A binder at this site on ClpS, the adapter protein of the ATP-dependent Clp protease in Pseudomonadota, had to satisfy two kinds of chemistry at once. Greasy methionine, leucine and valine side chains offered surface to bury, but they lay among charged residues and loop backbone that would need polar partners once water was displaced. The binder was a nanobody of 123 residues, numbered sequentially along its chain rather than by an antibody scheme.

Target sequence: MATTPPDQPPVQPPDHTPSRDSDIGLATRPRRLATKPPTMYQVVLLNDDFTPMEFVVLVLQEFFNKDREAATSIMLKVHMEGRGICGVYPKDIAQTKVEHVMEAARAAGHPLQCICEPVE

Starting nanobody: DVQLVESGGGLVQPGGSLRLSCAASGFTNRKYIMSWFRQAPGKEREFIGAIIWSDGIAYYADSEKGRFTISRDNSKNTLYLQMNSLRPEDTAVYYCAAEPIDDTSFRMRMDYWGQGTLVTVSS

The two are predicted to dock like this:
């Protein structure tokens, strides 16, 4: 009784060559496409003893579109806790933000450090 | 010379509220960051939050968001910490601290400290 109807394979063919899926005959473990949301990265400012508070506020306003109150709050977090999150972006944009901040800091003669790291 | 005196500590039941005060004297200008810290027995001192005195812009440690509010009254030179929904884990000596704002440095330096006020949260 009751056979499964034959059907179209459920397929989103990857257009890329061989990902090594050995799913031939492995109905017990259907392979899901490895689609996942892009990993987002947070851009982080790190405290140091020499970068002026006003420079940090200006960086946050210029490169991260923070208004004065938000920029000051993030600056206080960097000052009090050693680090503060400036924003969350896709990886390439986050890396570009880091580069621009580091360039501006060095051009202004400040040792300010900026990094990006994955959000979990 | 800046002097800071905390008050308002005491015994409170879990779920209760308490407002601490920090009376400041000796301010010669208004360029200060004022902060609250606490230290429970046997633990390291913990940052609660800070406020820039002149404009009231505040920052709170993430672990304290939503339960604690920092405010100040310029006319009385007094900093406040409103604590709500208190838990036994909030039992600690609470300290008020002050740091002058220094345009040439970003290093944290809480130069002035009060003697602390004890808060005990227990039934």

Every structure and outcome here was predicted by computer, and none was tested in the laboratory.

In the starting model, the binder's CDR3 placed F106 among target N47, M53, V56, M75, V78 and H79, while binder E99 hydrogen-bonded to that same histidine. CDR2 lay along the target helix carrying T72 and L76, and binder I33, F47, A50, M108 and M110 gathered around target M80. This nanobody was the first working design, meaning the best so far, on which each trial was built and against which it was judged. All changes were made to the binder.

Trial 1 made the CDR2 change A50E, and the variant was predicted to bind worse. The alanine had rested against target M80, whereas the glutamate variant could not be placed reliably on the target. A longer, charged side chain probably suited that hydrophobic spot poorly.

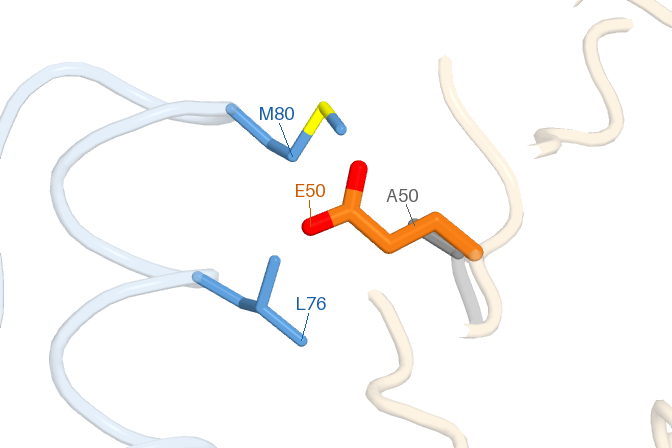
A50E near target L76 and M80, with the variant laid onto the earlier pose, the old side chain gray, the new one orange and target residues blue. Each close-up shows one of several predicted models, with close polar atoms joined by dashes; some don't hold up in repeat predictions, and the text doesn't count them.

Trial 2 combined Y59W in CDR2 with M108W in CDR3 and was also predicted to bind worse. Binder Y59 had lain against target L76, K77 and E81, hydrogen-bonding to the glutamate, and binder M108 had touched target M80. No dependable arrangement emerged for the variant. Either the missing hydroxyl or the bulk of the indoles could have been responsible.

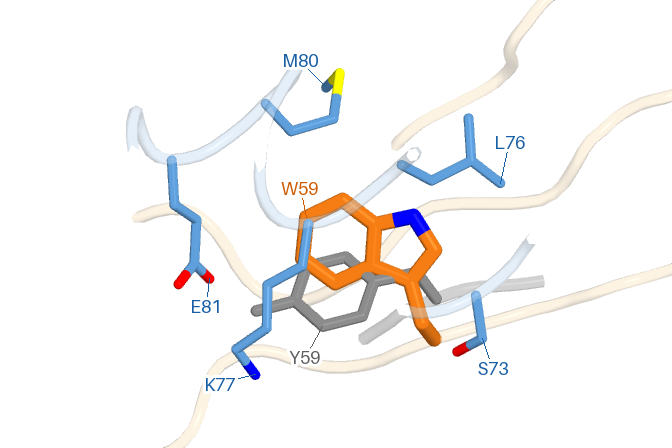
Y59W with target S73, L76, K77, M80 and E81.

In trial 3, D103S in CDR3 left predicted binding about the same. The aspartate had no consistent partner on the target, which may explain why its charge was dispensable, although the variant's own placement was uncertain. The change was not kept.

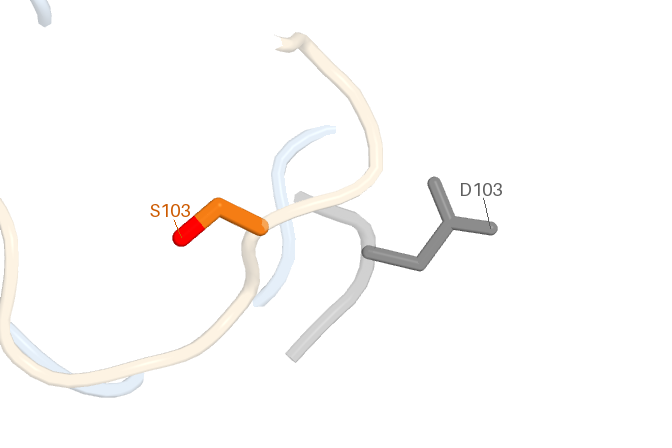
D103S laid onto the earlier pose, with no target residue near enough to draw.

Trial 4 paired A50K with Y59N, and this nanobody was predicted to bind worse. It had no trustworthy pose to inspect. Lysine brought length and charge to the position beside target M80, as glutamate had, while asparagine removed the ring that had covered target L76 and K77. Both were plausible costs, and the starting sequence remained the working design.

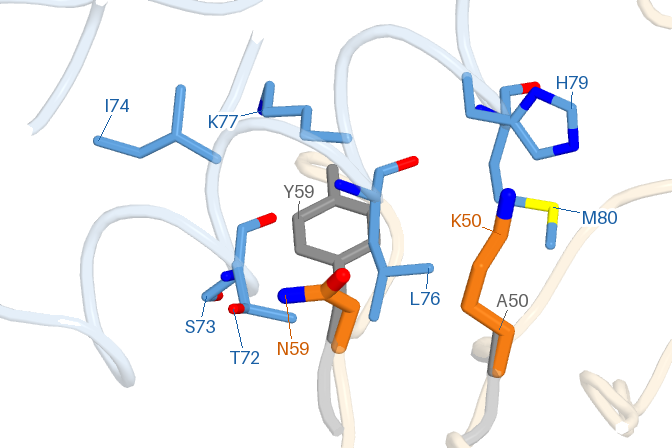
Y59N and A50K laid onto the earlier pose, with target T72, S73, I74, L76, K77, H79 and M80.

Trial 5 introduced F106L and M108A in CDR3, and the pair was predicted to bind better. Like the phenylalanine, leucine sat against target N47, M53, V56 and V78. It gave up packing with target M75 and H79 but reached T51, and its main chain hydrogen-bonded to the target backbone at D48 and T51 and to H79. Binder A108 kept the methionine's contact with target M80 and added packing and hydrogen bonds with target H79, including a link between backbones.

Between the changed positions, binder R107 gained contact with target N47, a backbone hydrogen bond with D48 and a salt bridge with D49. The smaller side chains seem to have let CDR3 settle close enough to pair its backbone with the target's, though neither change could be credited alone. Both entered the working design.

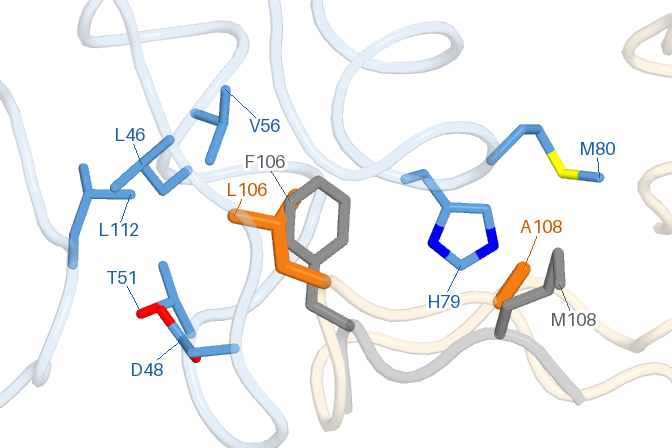
F106L and M108A with target L46, D48, T51, V56, H79, M80 and L112.

With S105A in trial 6, the nanobody was predicted to bind about as well as before. This CDR3 serine had only skimmed the target loop from D48 to T51, along with M53 and H79. Alanine made firmer contact with target D49 and F50, but that brought no evident benefit, and serine stayed.

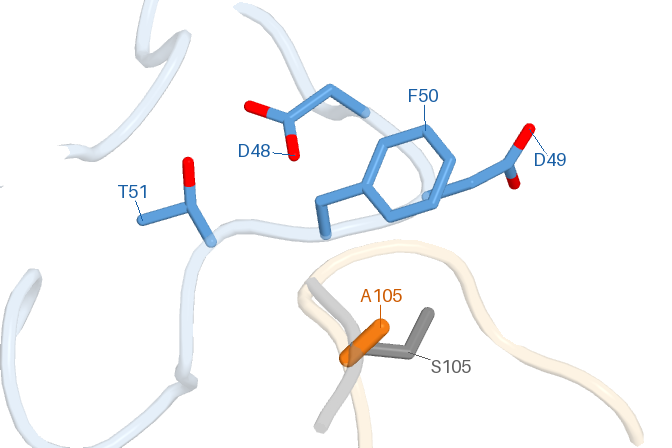
S105A beside target D48, D49, F50 and T51.

Trial 7 made the CDR3 changes D102W and L106H, with little effect on predicted binding. Tryptophan brushed target P52 and M53, where the aspartate had made no lasting contact. Histidine lost the leucine's packing and hydrogen bonds and merely grazed target F50, while binder R107 and A108 lost their backbone pairing with target D48 and H79. The contacts did not explain why such losses cost so little. Neither change was retained.

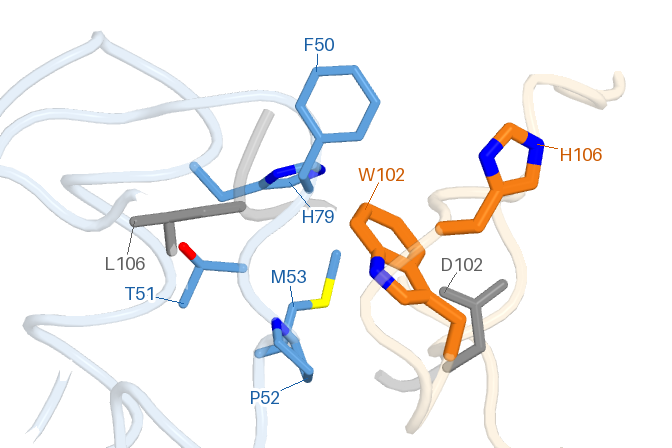
L106H and D102W with target F50, T51, P52, M53 and H79, the old binder laid onto the new pose.

Trial 8 changed E99T at the base of CDR3, and the result was predicted to bind far worse. Glutamate had both leaned on target H79 and hydrogen-bonded to it, and with threonine no reliable pose was found. Threonine is shorter and uncharged, so it probably could not replace the carboxylate as a partner for the histidine. As a lone change, this tied the loss directly to binder position 99.

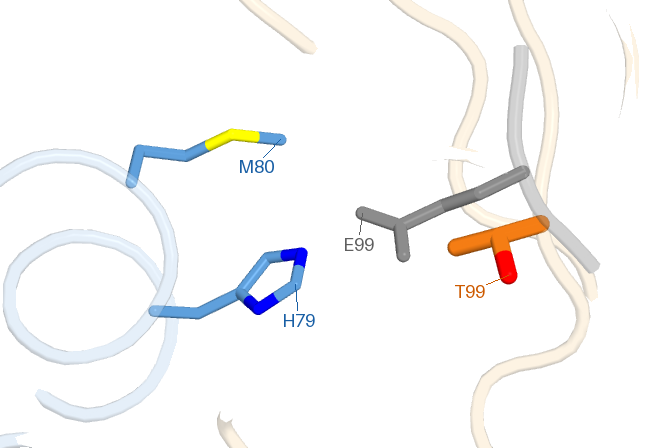
E99T with target H79 and M80.

D103V, in trial 9, made no appreciable difference to predicted binding. Valine came lightly against target M53 from a previously unengaged position, and binder S105 picked up a hydrogen bond to the backbone of target D48. Together with the earlier serine, this suggested that little depended on the side chain at binder position 103. The aspartate remained.

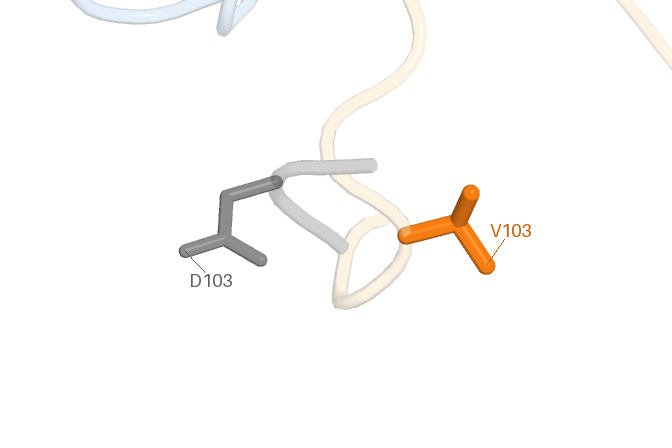
D103V with the old binder laid onto the new pose and no target residue within drawing distance.

Trial 10 made the change S105G, which was predicted to bind far better. Glycine skimmed the same target residues as serine, D48 to T51, M53 and H79. Nearby, binder L106 gained contact with target M75, while binder R107 lost its packing with target N47 and its backbone bond with D48.

These mixed shifts hardly accounted for so large a gain. Since alanine had also removed the hydroxyl without helping, a likely reason was glycine's lack of a beta carbon, which permits tighter approaches and backbone angles that other residues resist. That freedom may have helped seat the neighbouring leucine. S105G joined the working design.

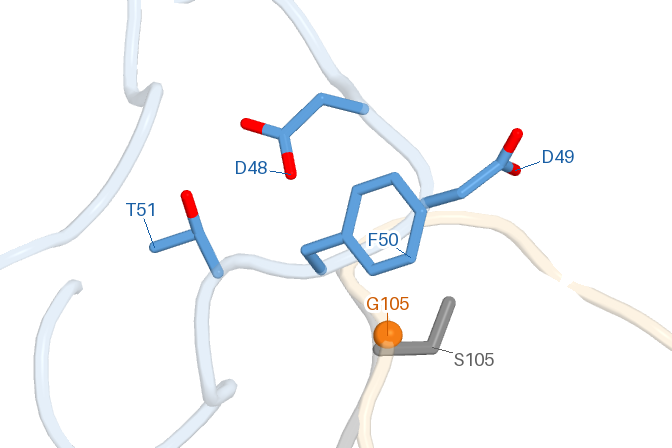
S105G beside target D48, D49, F50 and T51.

In trial 11, the nanobody carrying L106H and A108F was predicted to bind far worse. Histidine left the leucine's site among target M53, V56, M75 and V78, instead touching P52 and hydrogen-bonding to the backbone of F50. Phenylalanine kept none of the alanine's hold on target H79 and M80. New contacts, from binder T104 to target E54 and binder R107 to target H79, evidently did not compensate. Because L106H had been tolerated in trial 7 on a different background, the loss could not be assigned to histidine alone.

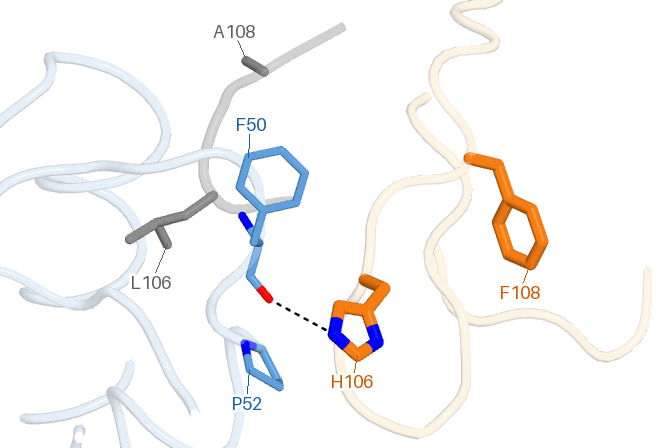
L106H and A108F with target F50 and P52, the old binder laid onto the new pose.

Trial 12 combined T104L with L106F and was likewise predicted to bind far worse. Binder position 104 only traded a glancing contact with target T51 for one with P52. Phenylalanine lay on target F50 and P52, without the leucine's hydrophobic contacts or backbone bonds, and binder R107 lost its hydrogen bond to target H79. Phenylalanine had occupied the hydrophobic site in the starting design, so any misfit probably depended on the surrounding loop as well as on size.

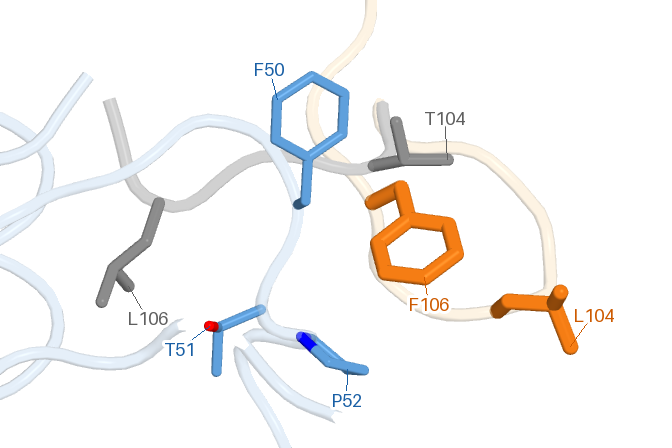
L106F and T104L with target F50, T51 and P52, the old binder laid onto the new pose.

Trial 13 brought I57V in CDR2 together with T104G in CDR3, and predicted binding stayed roughly level. Valine preserved the isoleucine's contacts with target E69 and T72 and added S73. Glycine grazed target D49, where threonine had grazed T51. Both positions appeared to tolerate a smaller residue, but the working design was unchanged.

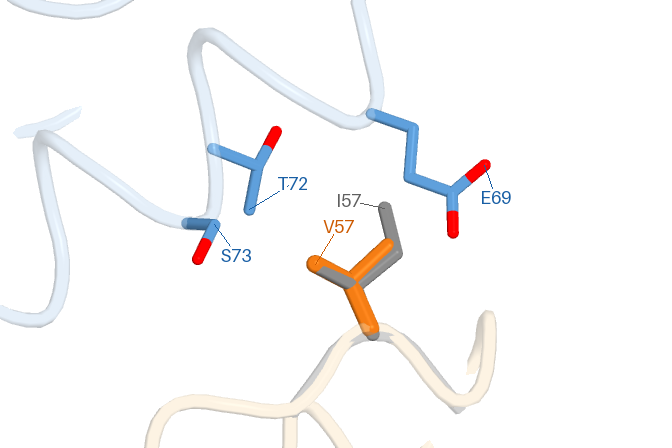
I57V with target E69, T72 and S73, the old binder laid onto the new pose.

The changes in trial 14 were L106Y and R107E, giving a variant predicted to bind far worse. Tyrosine rested on target F50, outside the leucine's site. Binder R107 had formed a salt bridge with target D49, which the like-charged glutamate scarcely reached, and binder A108 came away from target H79 and M80. Charge repulsion, a bulky polar ring or both may have dislodged the loop.

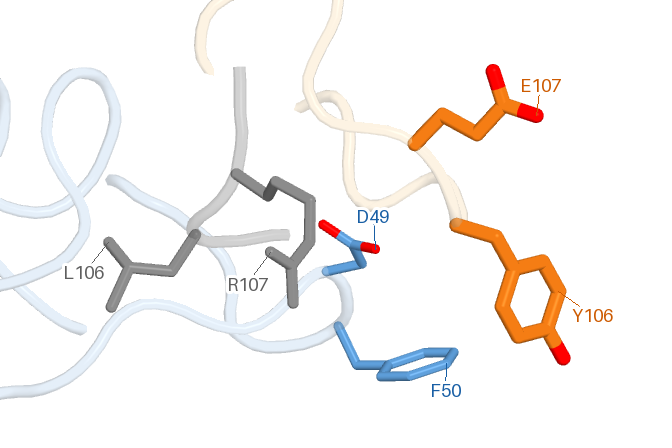
L106Y and R107E with target D49 and F50, the old binder laid onto the new pose.

Trial 15 made D55S in CDR2, and the variant was predicted to bind much like the working design. The aspartate's salt bridge with target R68 disappeared, and serine found no regular partner. Salt bridges open to water often contribute little, which may have been the case here. The change was set aside.

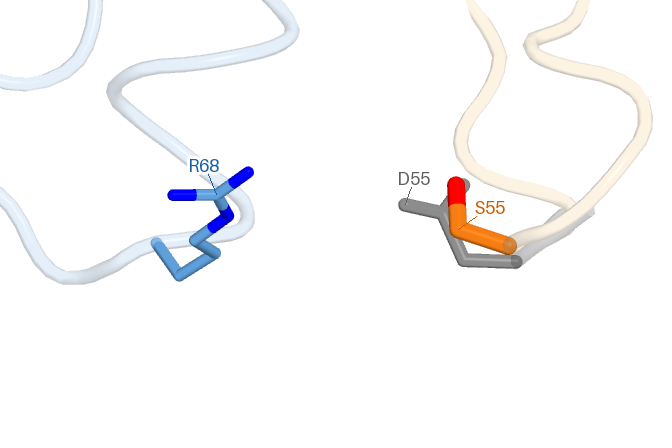
D55S with target R68.

In trial 16, A58T in CDR2 and D102E in CDR3 were together predicted to bind better. Threonine lightly touched target S73, as alanine had, and also brushed L76. Neither acid at binder position 102 engaged the target consistently. Elsewhere, binder R107 regained its backbone bond with target D48, and binder A50 lost contact with target M80. An indirect adjustment of the loops was possible, but the contacts gave no clear cause and did not separate the changes. Both were carried forward.

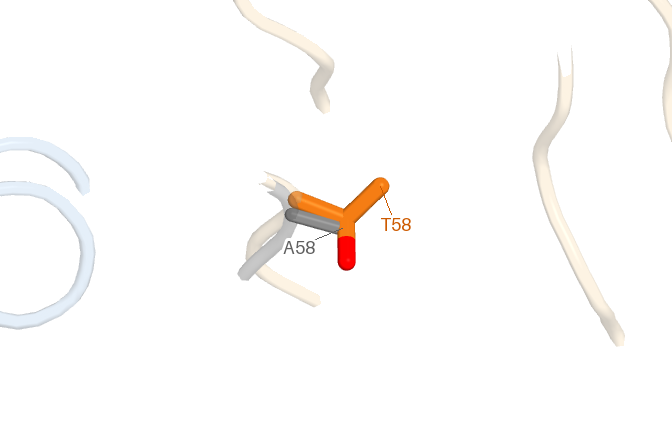
A58T, with no target residue close enough to show.

Trial 17 paired S35R in CDR1 with T104S in CDR3, and the nanobody was predicted to bind far worse. Arginine pressed against target M80, which serine had only approached, while the contact that binder T104 had by now formed with target M53 faded. Binder F47, I52 and D55 lost their contacts with target E81, T72 and R68, respectively. Since glycine at position 104 had been tolerated earlier, the large charged arginine was the likelier cause, although it was never tried alone.

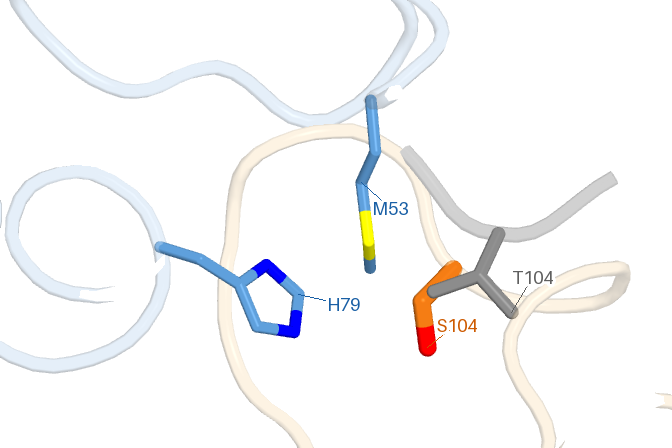
T104S with target M53 and H79.

Trial 18 made I52V in CDR2, leaving predicted binding essentially unchanged. The shorter side chain stayed on target L76 but no longer reached T72, suggesting that this particular contact mattered little. Isoleucine was retained.

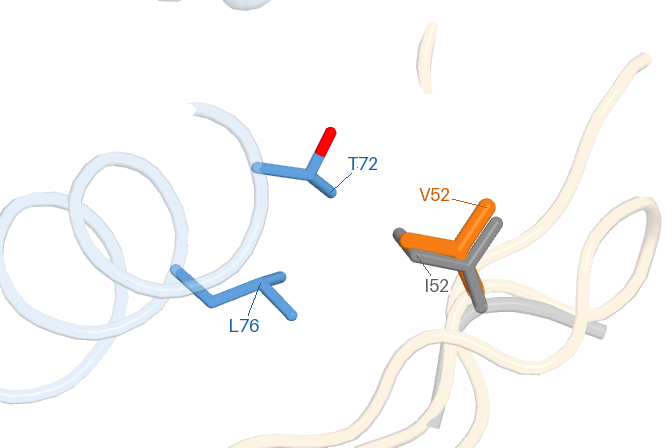
I52V with target T72 and L76.

The best design overall came from trial 16 and carried A58T, D102E, S105G, F106L and M108A. It was predicted to bind far better than the starting nanobody, and its interface was modelled with confidence.

Final nanobody: DVQLVESGGGLVQPGGSLRLSCAASGFTNRKYIMSWFRQAPGKEREFIGAIIWSDGITYYADSEKGRFTISRDNSKNTLYLQMNSLRPEDTAVYYCAAEPIEDTGLRARMDYWGQGTLVTVSS

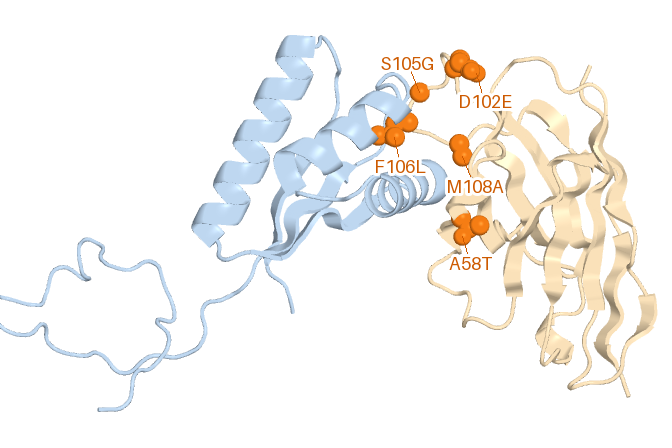
The whole final complex, with the target pale blue, the binder pale orange and side chains that differ from the start as orange spheres.

Taken together, the predictions favored a compact CDR3 whose backbone could hydrogen-bond with target D48, T51 and H79. On the binder, that meant glycine at 105, leucine at 106 against target M53, V56, M75 and V78, arginine at 107 facing target D49, and alanine at 108 beside target H79 and M80. Glutamate at binder position 99 supplied a further partner for that histidine. Single changes supported G105 and E99 most directly, whereas the preferences at 106 to 108, and for T58 and E102, rested on paired changes.

Around this core, the favored designs kept binder Y59 across target L76, K77 and E81, with aliphatic side chains at binder positions 52 and 57 along the same helix. Binder positions 55 and 103 were forgiving. The predictions argued against long charged residues at binder positions 35 and 50 near target M80, an acid opposite target D49, and large rings at binder position 108, or at 106 once glycine preceded it.